The target is a PemK/MazF family toxin from a type II toxin-antitoxin system of Aureimonas.

Target sequence: MLTAISSATLLRRSPSGTAKRTRRATPIFRRGDIVRVPFPFVETNRTRNRPGLVVSNGTTSSRFGLLWVVMITGAGHEPWPEDVDVGPSHADFGLAIPSRIRVAKIAAISASQASLVGQIDKTILDAVMKRVRAIVGLD

Starting nanobody, numbered sequentially: QVQLQESGGGLVQPGGSLRLSCAASGSTFSINRMGWYRQAPGKQRELVAAIYDDGSTDYADSVKGRFTISRDNAKNTVYLQMNSLKPEDTAVYYCTAITVRRTPAYWGQGTQVTVSS

This is the structural model for those sequences.
Amino acid sequence: MLTAISSATLLRRSPSGTAKRTRRATPIFRRGDIVRVPFPFVETNRTRNRPGLVVSNGTTSSRFGLLWVVMITGAGHEPWPEDVDVGPSHADFGLAIPSRIRVAKIAAISASQASLVGQIDKTILDAVMKRVRAIVGLD
Amino acid sequence: QVQLQESGGGLVQPGGSLRLSCAASGSTFSINRMGWYRQAPGKQRELVAAIYDDGSTDYADSVKGRFTISRDNAKNTVYLQMNSLKPEDTAVYYCTAITVRRTPAYWGQGTQVTVSS
Repeated sequence: MLTAISSATLLRRSPSGTAKRTRRATPIFRRGDIVRVPFPFVETNRTRNRPGLVVSNGTTSSRFGLLWVVMITGAGHEPWPEDVDVGPSHADFGLAIPSRIRVAKIAAISASQASLVGQIDKTILDAVMKRVRAIVGLD
Repeated sequence: QVQLQESGGGLVQPGGSLRLSCAASGSTFSINRMGWYRQAPGKQRELVAAIYDDGSTDYADSVKGRFTISRDNAKNTVYLQMNSLKPEDTAVYYCTAITVRRTPAYWGQGTQVTVSS
């Protein structure tokens, strides 16, 4: 009976306990989630937090602690052929600015380093997955 | 299932300050991120600041160093302290919340901030 008691209220409730939130547990991520992840930049040998779209299934996260994430970039950058435009509802999906999903840029990121930003709609997700299939040679 | 109520907007002179508040109610236990977007006439909404469950924050480049987001978890309230306000900060400011469930973002009704002489 430890799970119900430990997970919800374990985190010791004092004035400092409000900073130690019981909801620090990583959400289970699924395909279609928009996440904030550290993304490596080759030229600086550093990472920067960027939005990304989860294209892996929940089993990859739960079994391996990993996400396959395609990069999301601002709509002001030069488009690539595989880009999917997010459209005018970007804010409803949790994105800061008008954006494109750059399907050709994919990374494996630890799920523990991701924060949930939002969720893409099904139409856009379907368009992204079509490009993923083409890139991996399954079209 | 989450309601958001903004307050603290108004008219202020350039260089002035305002503090926006957003109180969350309803099913608040699942909120992972709260924040502020703004929308000026004829423009799309843009993120101003966000604060996550773990206390980390994001800011638009245009407001870094001038705006500070903070949270009072006991009150389920986030604040946006806006200092050194400029005319280009004039917009309707919307509070938003993202939950850990697969739901669209929740939005407040918006509060007008006007920076003018």

All structures and binding outcomes here are computed predictions, not laboratory measurements.

## Ser56→Gly

The starting nanobody was the first template. Its Ser56, in CDR2, hydrogen-bonded to target Arg36. The Ser56→Gly variant was predicted to be far less able to bind, and had no reliable pose. Glycine lacks a hydroxyl and loosens the backbone, either of which may have mattered.

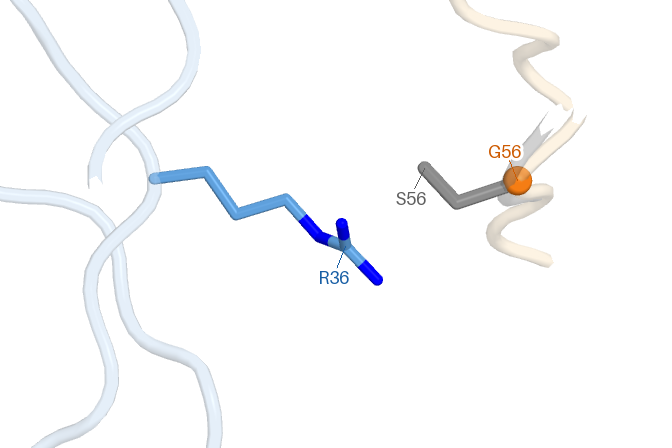
Ser56→Gly overlaid on the template's pose near Arg36, with the old side chain gray, the new residue orange and target residues blue. Each close-up shows one of several predicted models, with close polar atoms joined by dashes; only those that persist from model to model count as bonds in the text.

## Ser30→Gln, Ile31→Trp, Ile98→Thr, Arg102→Tyr

Ser30 and Ile31 in CDR1 made no steady contact. In CDR3, Ile98 rested on target Val117, while Arg102 lay against target Gln119 and Arg30 (a like charge) and formed a salt bridge with Asp33. The predicted verdict was severe impairment, with no dependable pose. Losing the salt bridge could have contributed, but no mutation was tested alone.

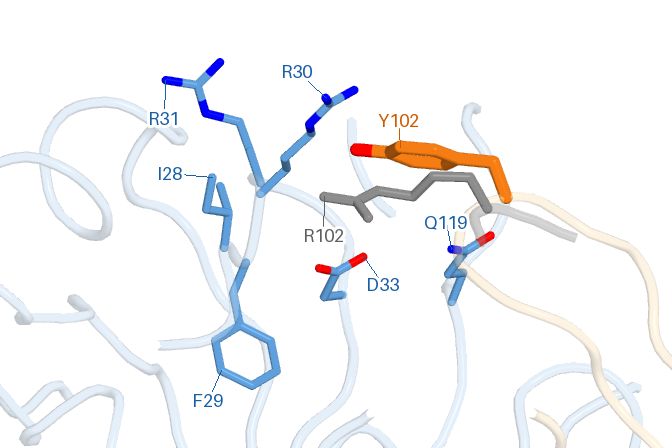
Arg102→Tyr with target Arg30, Asp33 and Gln119.

## Thr57→Ile, Ile98→Arg, Thr103→Ser, Pro104→Lys

Thr57 in CDR2 grazed target Arg36, Ile98 leaned on Val117, and CDR3's Thr103 and Pro104 had no lasting contacts. Predicted recognition improved, and this variant became the template.

Arg98 hydrogen-bonded to the backbone of target Asp92 and Val117 and packed against Phe93 and Gly118. The pose shifted, costing Asn32 its hydrogen bond and Arg102 its salt bridge. Arginine's reach and multiple donors suit exposed backbone carbonyls, and the other new residues made no steady contact, though the credit belongs to all four together.

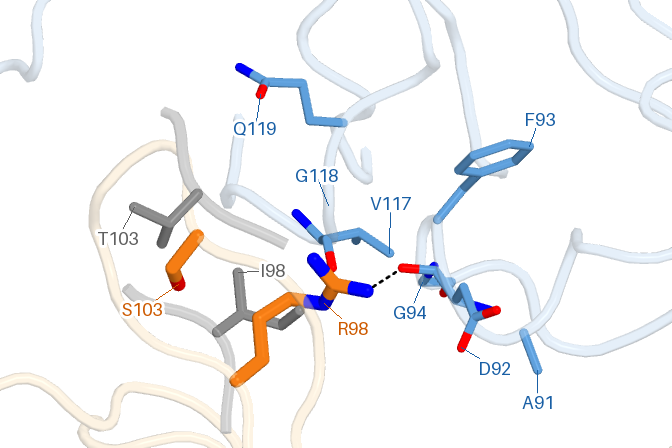
Ile98→Arg and Thr103→Ser with target Asp92, Phe93, Val117 and Gly118.

## Asn32→Thr, Arg98→Tyr

Asn32 in CDR1 now only brushed target Leu116, while Arg98 held its two backbone partners. I'd call this pair a heavy loser for predicted binding. No convincing pose emerged, perhaps because a rigid tyrosine could not reproduce arginine's hydrogen bonds, although Thr32 may share the blame.

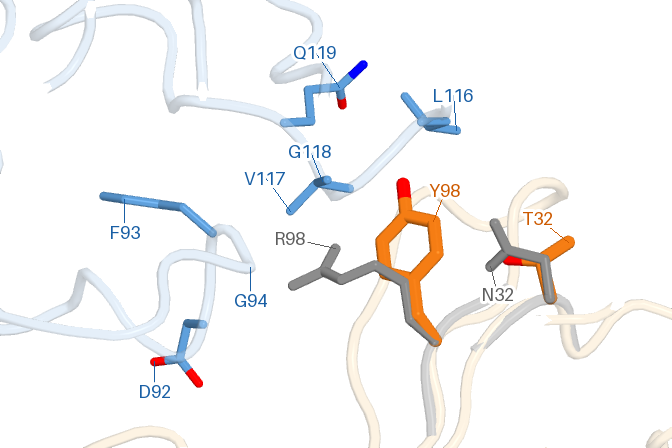
Arg98→Tyr and Asn32→Thr overlaid on the template's pose near target Asp92, Leu116 and Val117.

## Arg33→Asn

The nanobody's Arg33, in CDR1, hydrogen-bonded to the backbone of target Gly94. The Arg33→Asn variant was expected to bind far less well, and its placement was uncertain. Asparagine can donate hydrogen bonds too, but was probably too short to reach.

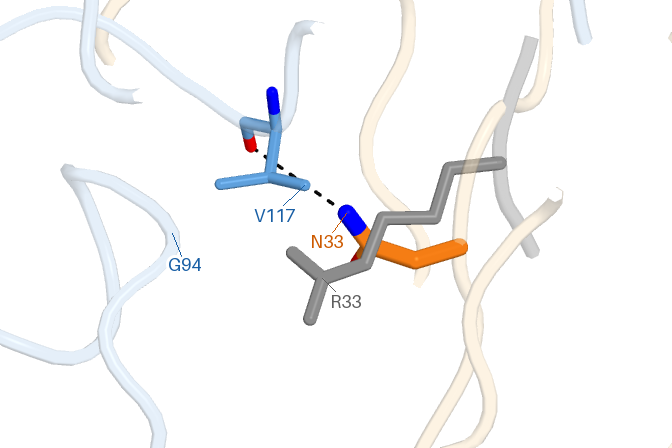
Arg33→Asn with target Gly94 and Val117.

## Asp58→Glu, Arg98→Ser

Asp58 in CDR2 lightly touched target Arg36, and Arg98 bridged Asp92 and Val117. With both mutations introduced, the predicted verdict was impairment. Glu58 kept the light contact, but Ser98 merely grazed Val117. Extra packing by Arg33 and Tyr52 in a shifted pose apparently did not make up for the lost hydrogen bonds.

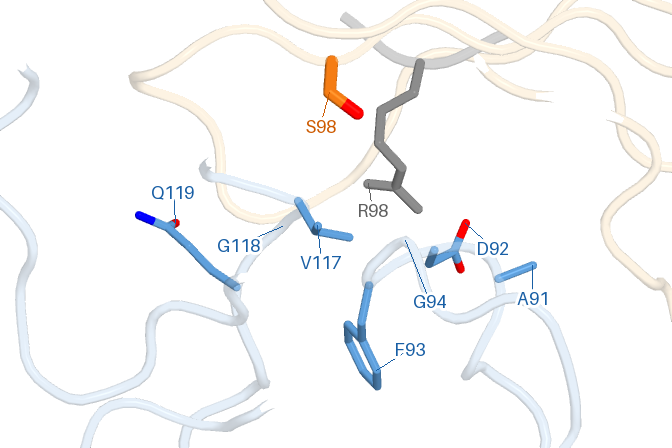
Arg98→Ser with target Asp92, Phe93 and Val117.

## Arg33→Ala, Arg98→Ile

These two arginines bonded to the target backbone, Arg33 at Gly94 and Arg98 at Asp92 and Val117. Predicted recognition was far poorer than the template's, with no trustworthy pose. Neither replacement side chain can hydrogen-bond. Since the starting design had docked with Ile98, losing Arg33 seems the likelier reason the pose disappeared.

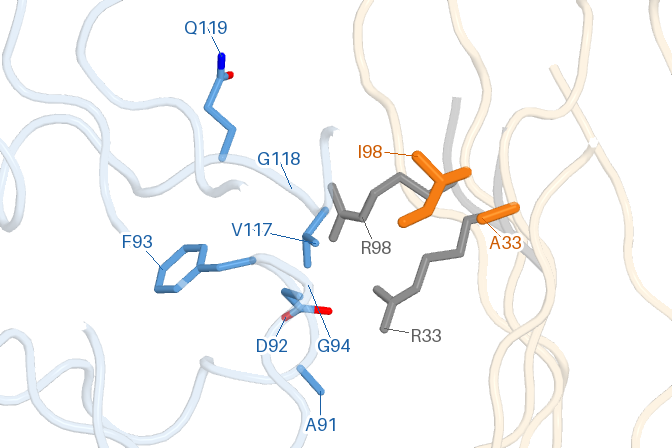
Arg98→Ile and Arg33→Ala overlaid on the template's pose near target Asp92, Gly94 and Val117.

## Phe29→Leu, Tyr52→His, Arg98→Lys, Arg102→Tyr

Phe29 in CDR1 had no steady contact, Tyr52 in CDR2 skimmed target Leu116 and Val117, Arg98 made its backbone bonds, and Arg102 brushed Gln119. I'd call this set a big loser for modelled binding. It gave no reliable pose, leaving the cause unclear. Lysine keeps arginine's charge but lacks its broad hydrogen-bonding head, and Phe29 may have supported its own loop.

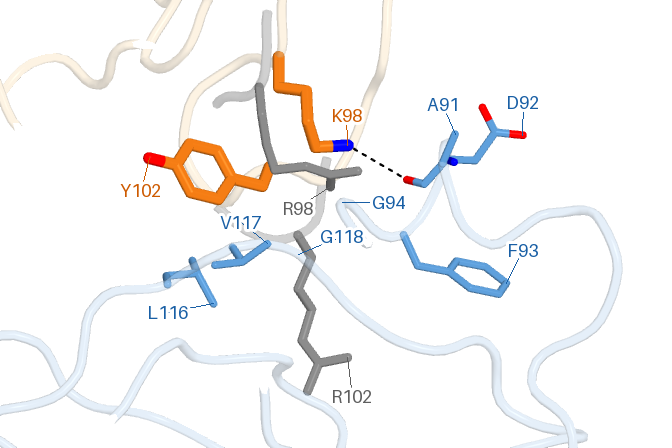
Arg98→Lys and Arg102→Tyr with target Asp92, Leu116 and Val117.

## Asp54→Asn

Asp54 in CDR2 had no steady contact in this template. The Asp54→Asn variant was predicted to be better able to bind, and became the new template.

Asn54 made no steady contact either, but packing appeared elsewhere: Arg33 on target Gly94, Val100 on Leu116 and Ser103 on Phe93. Removing the charge may have let the loops settle differently, though the contacts offer no direct explanation.

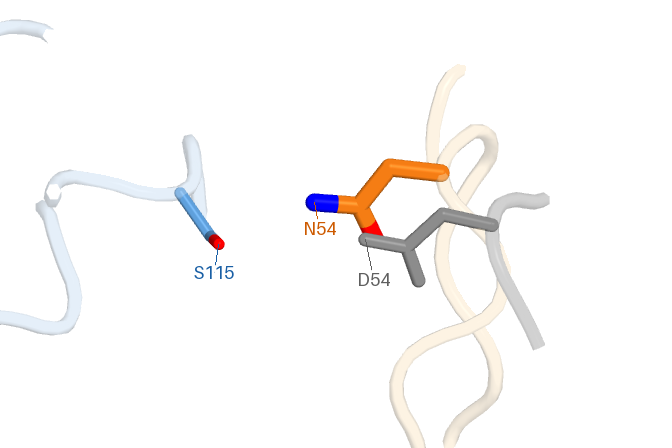
Asp54→Asn with target Ser115.

## Asn32→Lys, Val100→Ala

Both positions faced target Leu116, with Asn32 grazing it and CDR3's Val100 packed against it. The predicted verdict was improvement, and the pair was carried forward.

Lys32 now packed on Leu116, while Ala100 hardly reached it. The pose shifted, so that Tyr52 packed on target Arg36 and Ser115 and Asn54 hydrogen-bonded to Ser115, although Tyr37 lost Ala96 and Arg98 lost Phe93. Lysine's long hydrocarbon stem suits a leucine, and the smaller alanine may have made room.

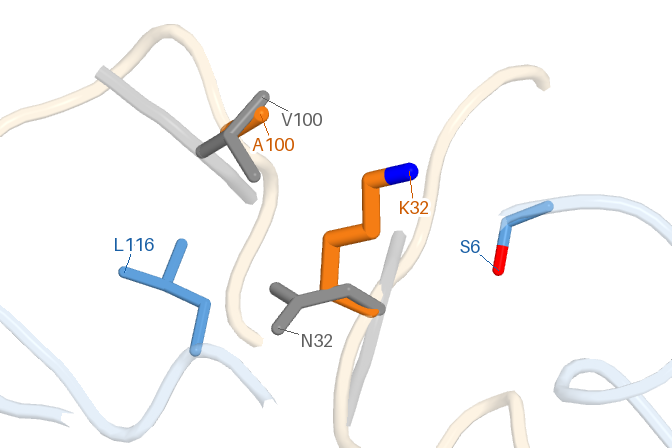
Val100→Ala and Asn32→Lys near target Leu116, with the previous template overlaid on the new pose.

## Lys32→Asn, Arg98→Ile

Lys32 lay against target Leu116, and Arg98 now bonded to the Asp92 backbone while packing on Leu116 and Gly118. With both reverted to their starting residues, predicted recognition was much poorer. Asn32 scarcely touched Leu116, and Ile98 packed on Leu116 and Val117 without a hydrogen bond. Hydrophobic contact at 98 apparently could not offset the two losses.

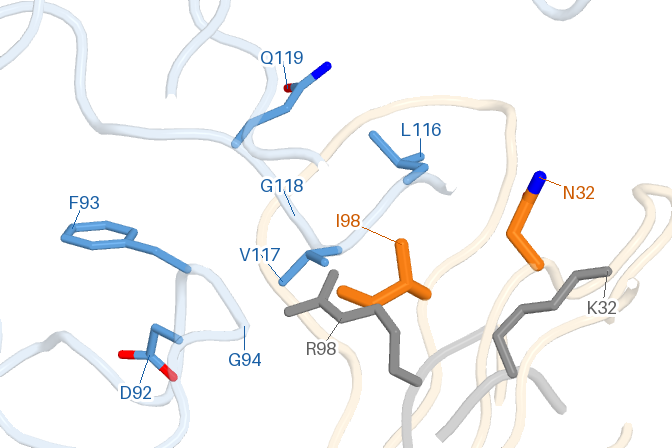
Arg98→Ile and Lys32→Asn with target Asp92, Leu116 and Val117.

## Ser56→Gly, Arg98→Lys

By now Ser56 only brushed target Arg36, while Arg98 still held Asp92. I'd call this pair a loser for predicted binding. Gly56 made no steady contact, and Lys98 bonded to the Val117 backbone instead. The pose shifted, and despite some new packing, Arg33 and Tyr37 both lost their hydrogen bonds to target Gly94. Positive charge alone seemed insufficient at 98, though glycine may have contributed.

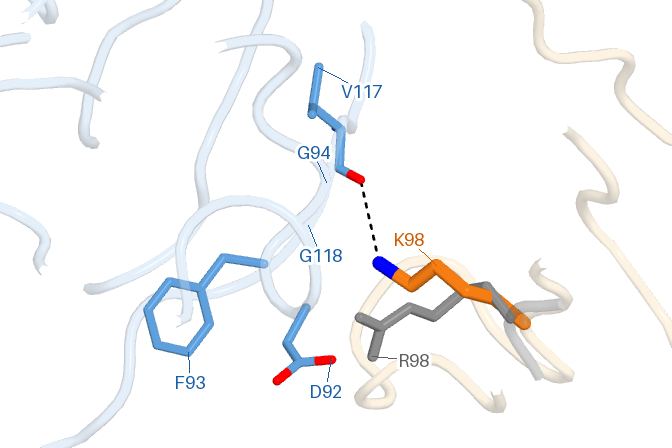
Arg98→Lys near target Asp92, Gly94 and Val117, with the template overlaid on the new pose.

## Asn54→Gln, Asp58→Gln, Ala100→Leu, Ser103→Asn

Asn54 hydrogen-bonded to target Ser115, and Asp58 formed a salt bridge with Arg36. Ala100 and Ser103 lightly touched Leu116 and Gln119, respectively. This variant was expected to be much less able to bind.

In a shifted pose, Gln54 and Leu100 had no steady contacts, and neutral Gln58 packed on Arg36 without a salt bridge. Asn103 gained packing and a bond to the Gly118 backbone, but the CDR2 losses probably outweighed these.

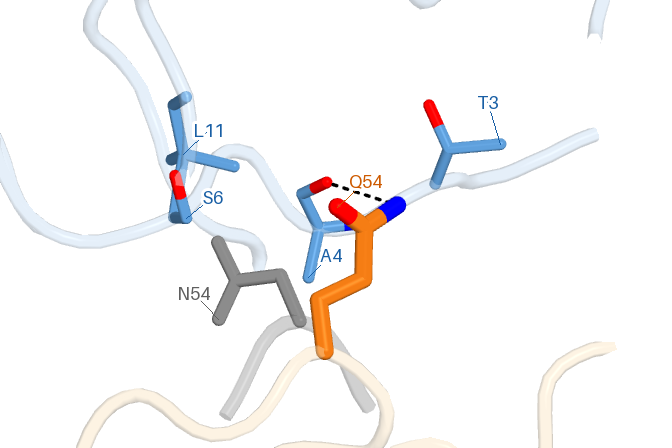
Asn54→Gln near target Thr3, Ala4, Ser6 and Leu11, with the template overlaid on the new pose.

## Asp58→Gly

Asp58 packed against target Arg36 and paired with its charge. For glycine here, the predicted verdict was severe impairment, with no credible pose. This single mutation suggested that the salt bridge mattered, although added backbone flexibility could also have hurt.

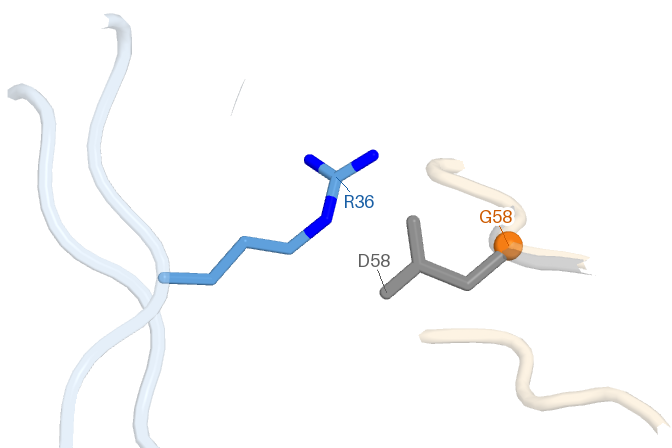
Asp58→Gly overlaid on the template's pose near target Arg36.

## Tyr52→Arg, Asp53→Leu

Tyr52 packed against target Arg36, Ser115 and Val117, while its neighbor Asp53 made no steady contact. Predicted recognition fell far below the template's, and no pose was dependable. Trading an aromatic ring for a positive charge beside Arg36 plausibly caused repulsion, but Leu53 cannot be ruled out.

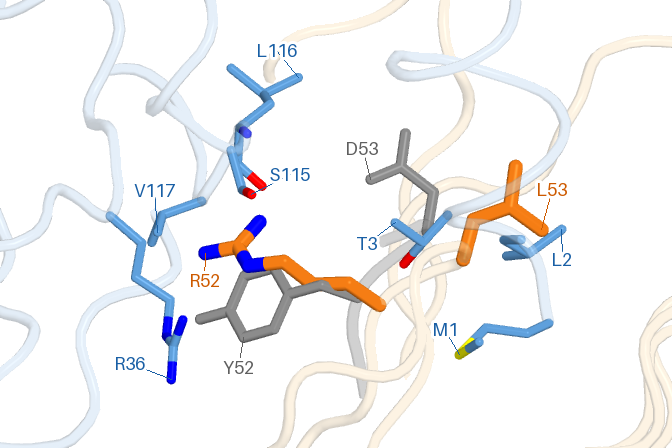
Tyr52→Arg and Asp53→Leu overlaid on the template's pose near target Arg36, Ser115 and Val117.

## The final design

The best design came from the Asn32→Lys, Val100→Ala variant and also carried Asp54→Asn, Thr57→Ile, Ile98→Arg, Thr103→Ser and Pro104→Lys. It was predicted to bind far better than the starting nanobody, with a confidently modelled interface.

Final sequence: QVQLQESGGGLVQPGGSLRLSCAASGSTFSIKRMGWYRQAPGKQRELVAAIYDNGSIDYADSVKGRFTISRDNAKNTVYLQMNSLKPEDTAVYYCTARTARRSKAYWGQGTQVTVSS

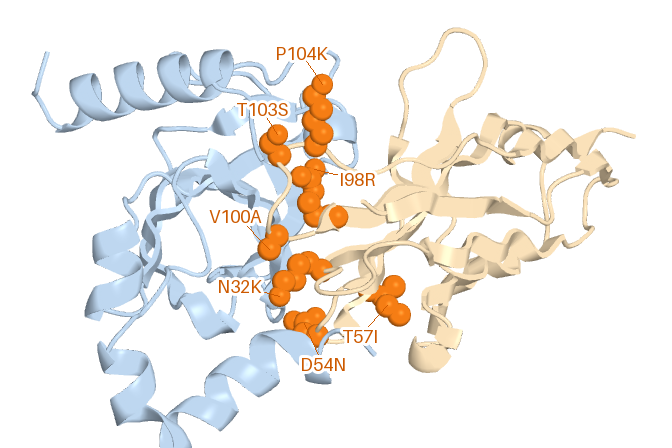
The final complex, with the target pale blue, the nanobody pale orange and mutated side chains as orange spheres.

## What this target wants

The predictions favor a binder that hydrogen-bonds to the target backbone from His90 to Ala96. Nanobody framework residues Tyr37, Gln44, Arg45, Leu47 and Trp107 covered this stretch with packing and hydrogen bonds, though none was mutated. Long donors completed the grip, with Arg33 reaching target Gly94 and Arg98 reaching Asp92. Every variant that replaced either arginine fared worse, although Arg98 was never changed alone.

Along the target's Ser115–Gly118 strand and nearby Arg36, the predictions favor a long side chain at binder position 32 against Leu116, an aromatic ring at 52, neutral asparagine at 54 near Ser115, and an acid at 58 facing Arg36. A small residue at 100 suited this arrangement. They argue against shortening either arginine, putting glycine at 56 or 58 and, more tentatively, placing a positive charge at 52 beside the target's Arg36.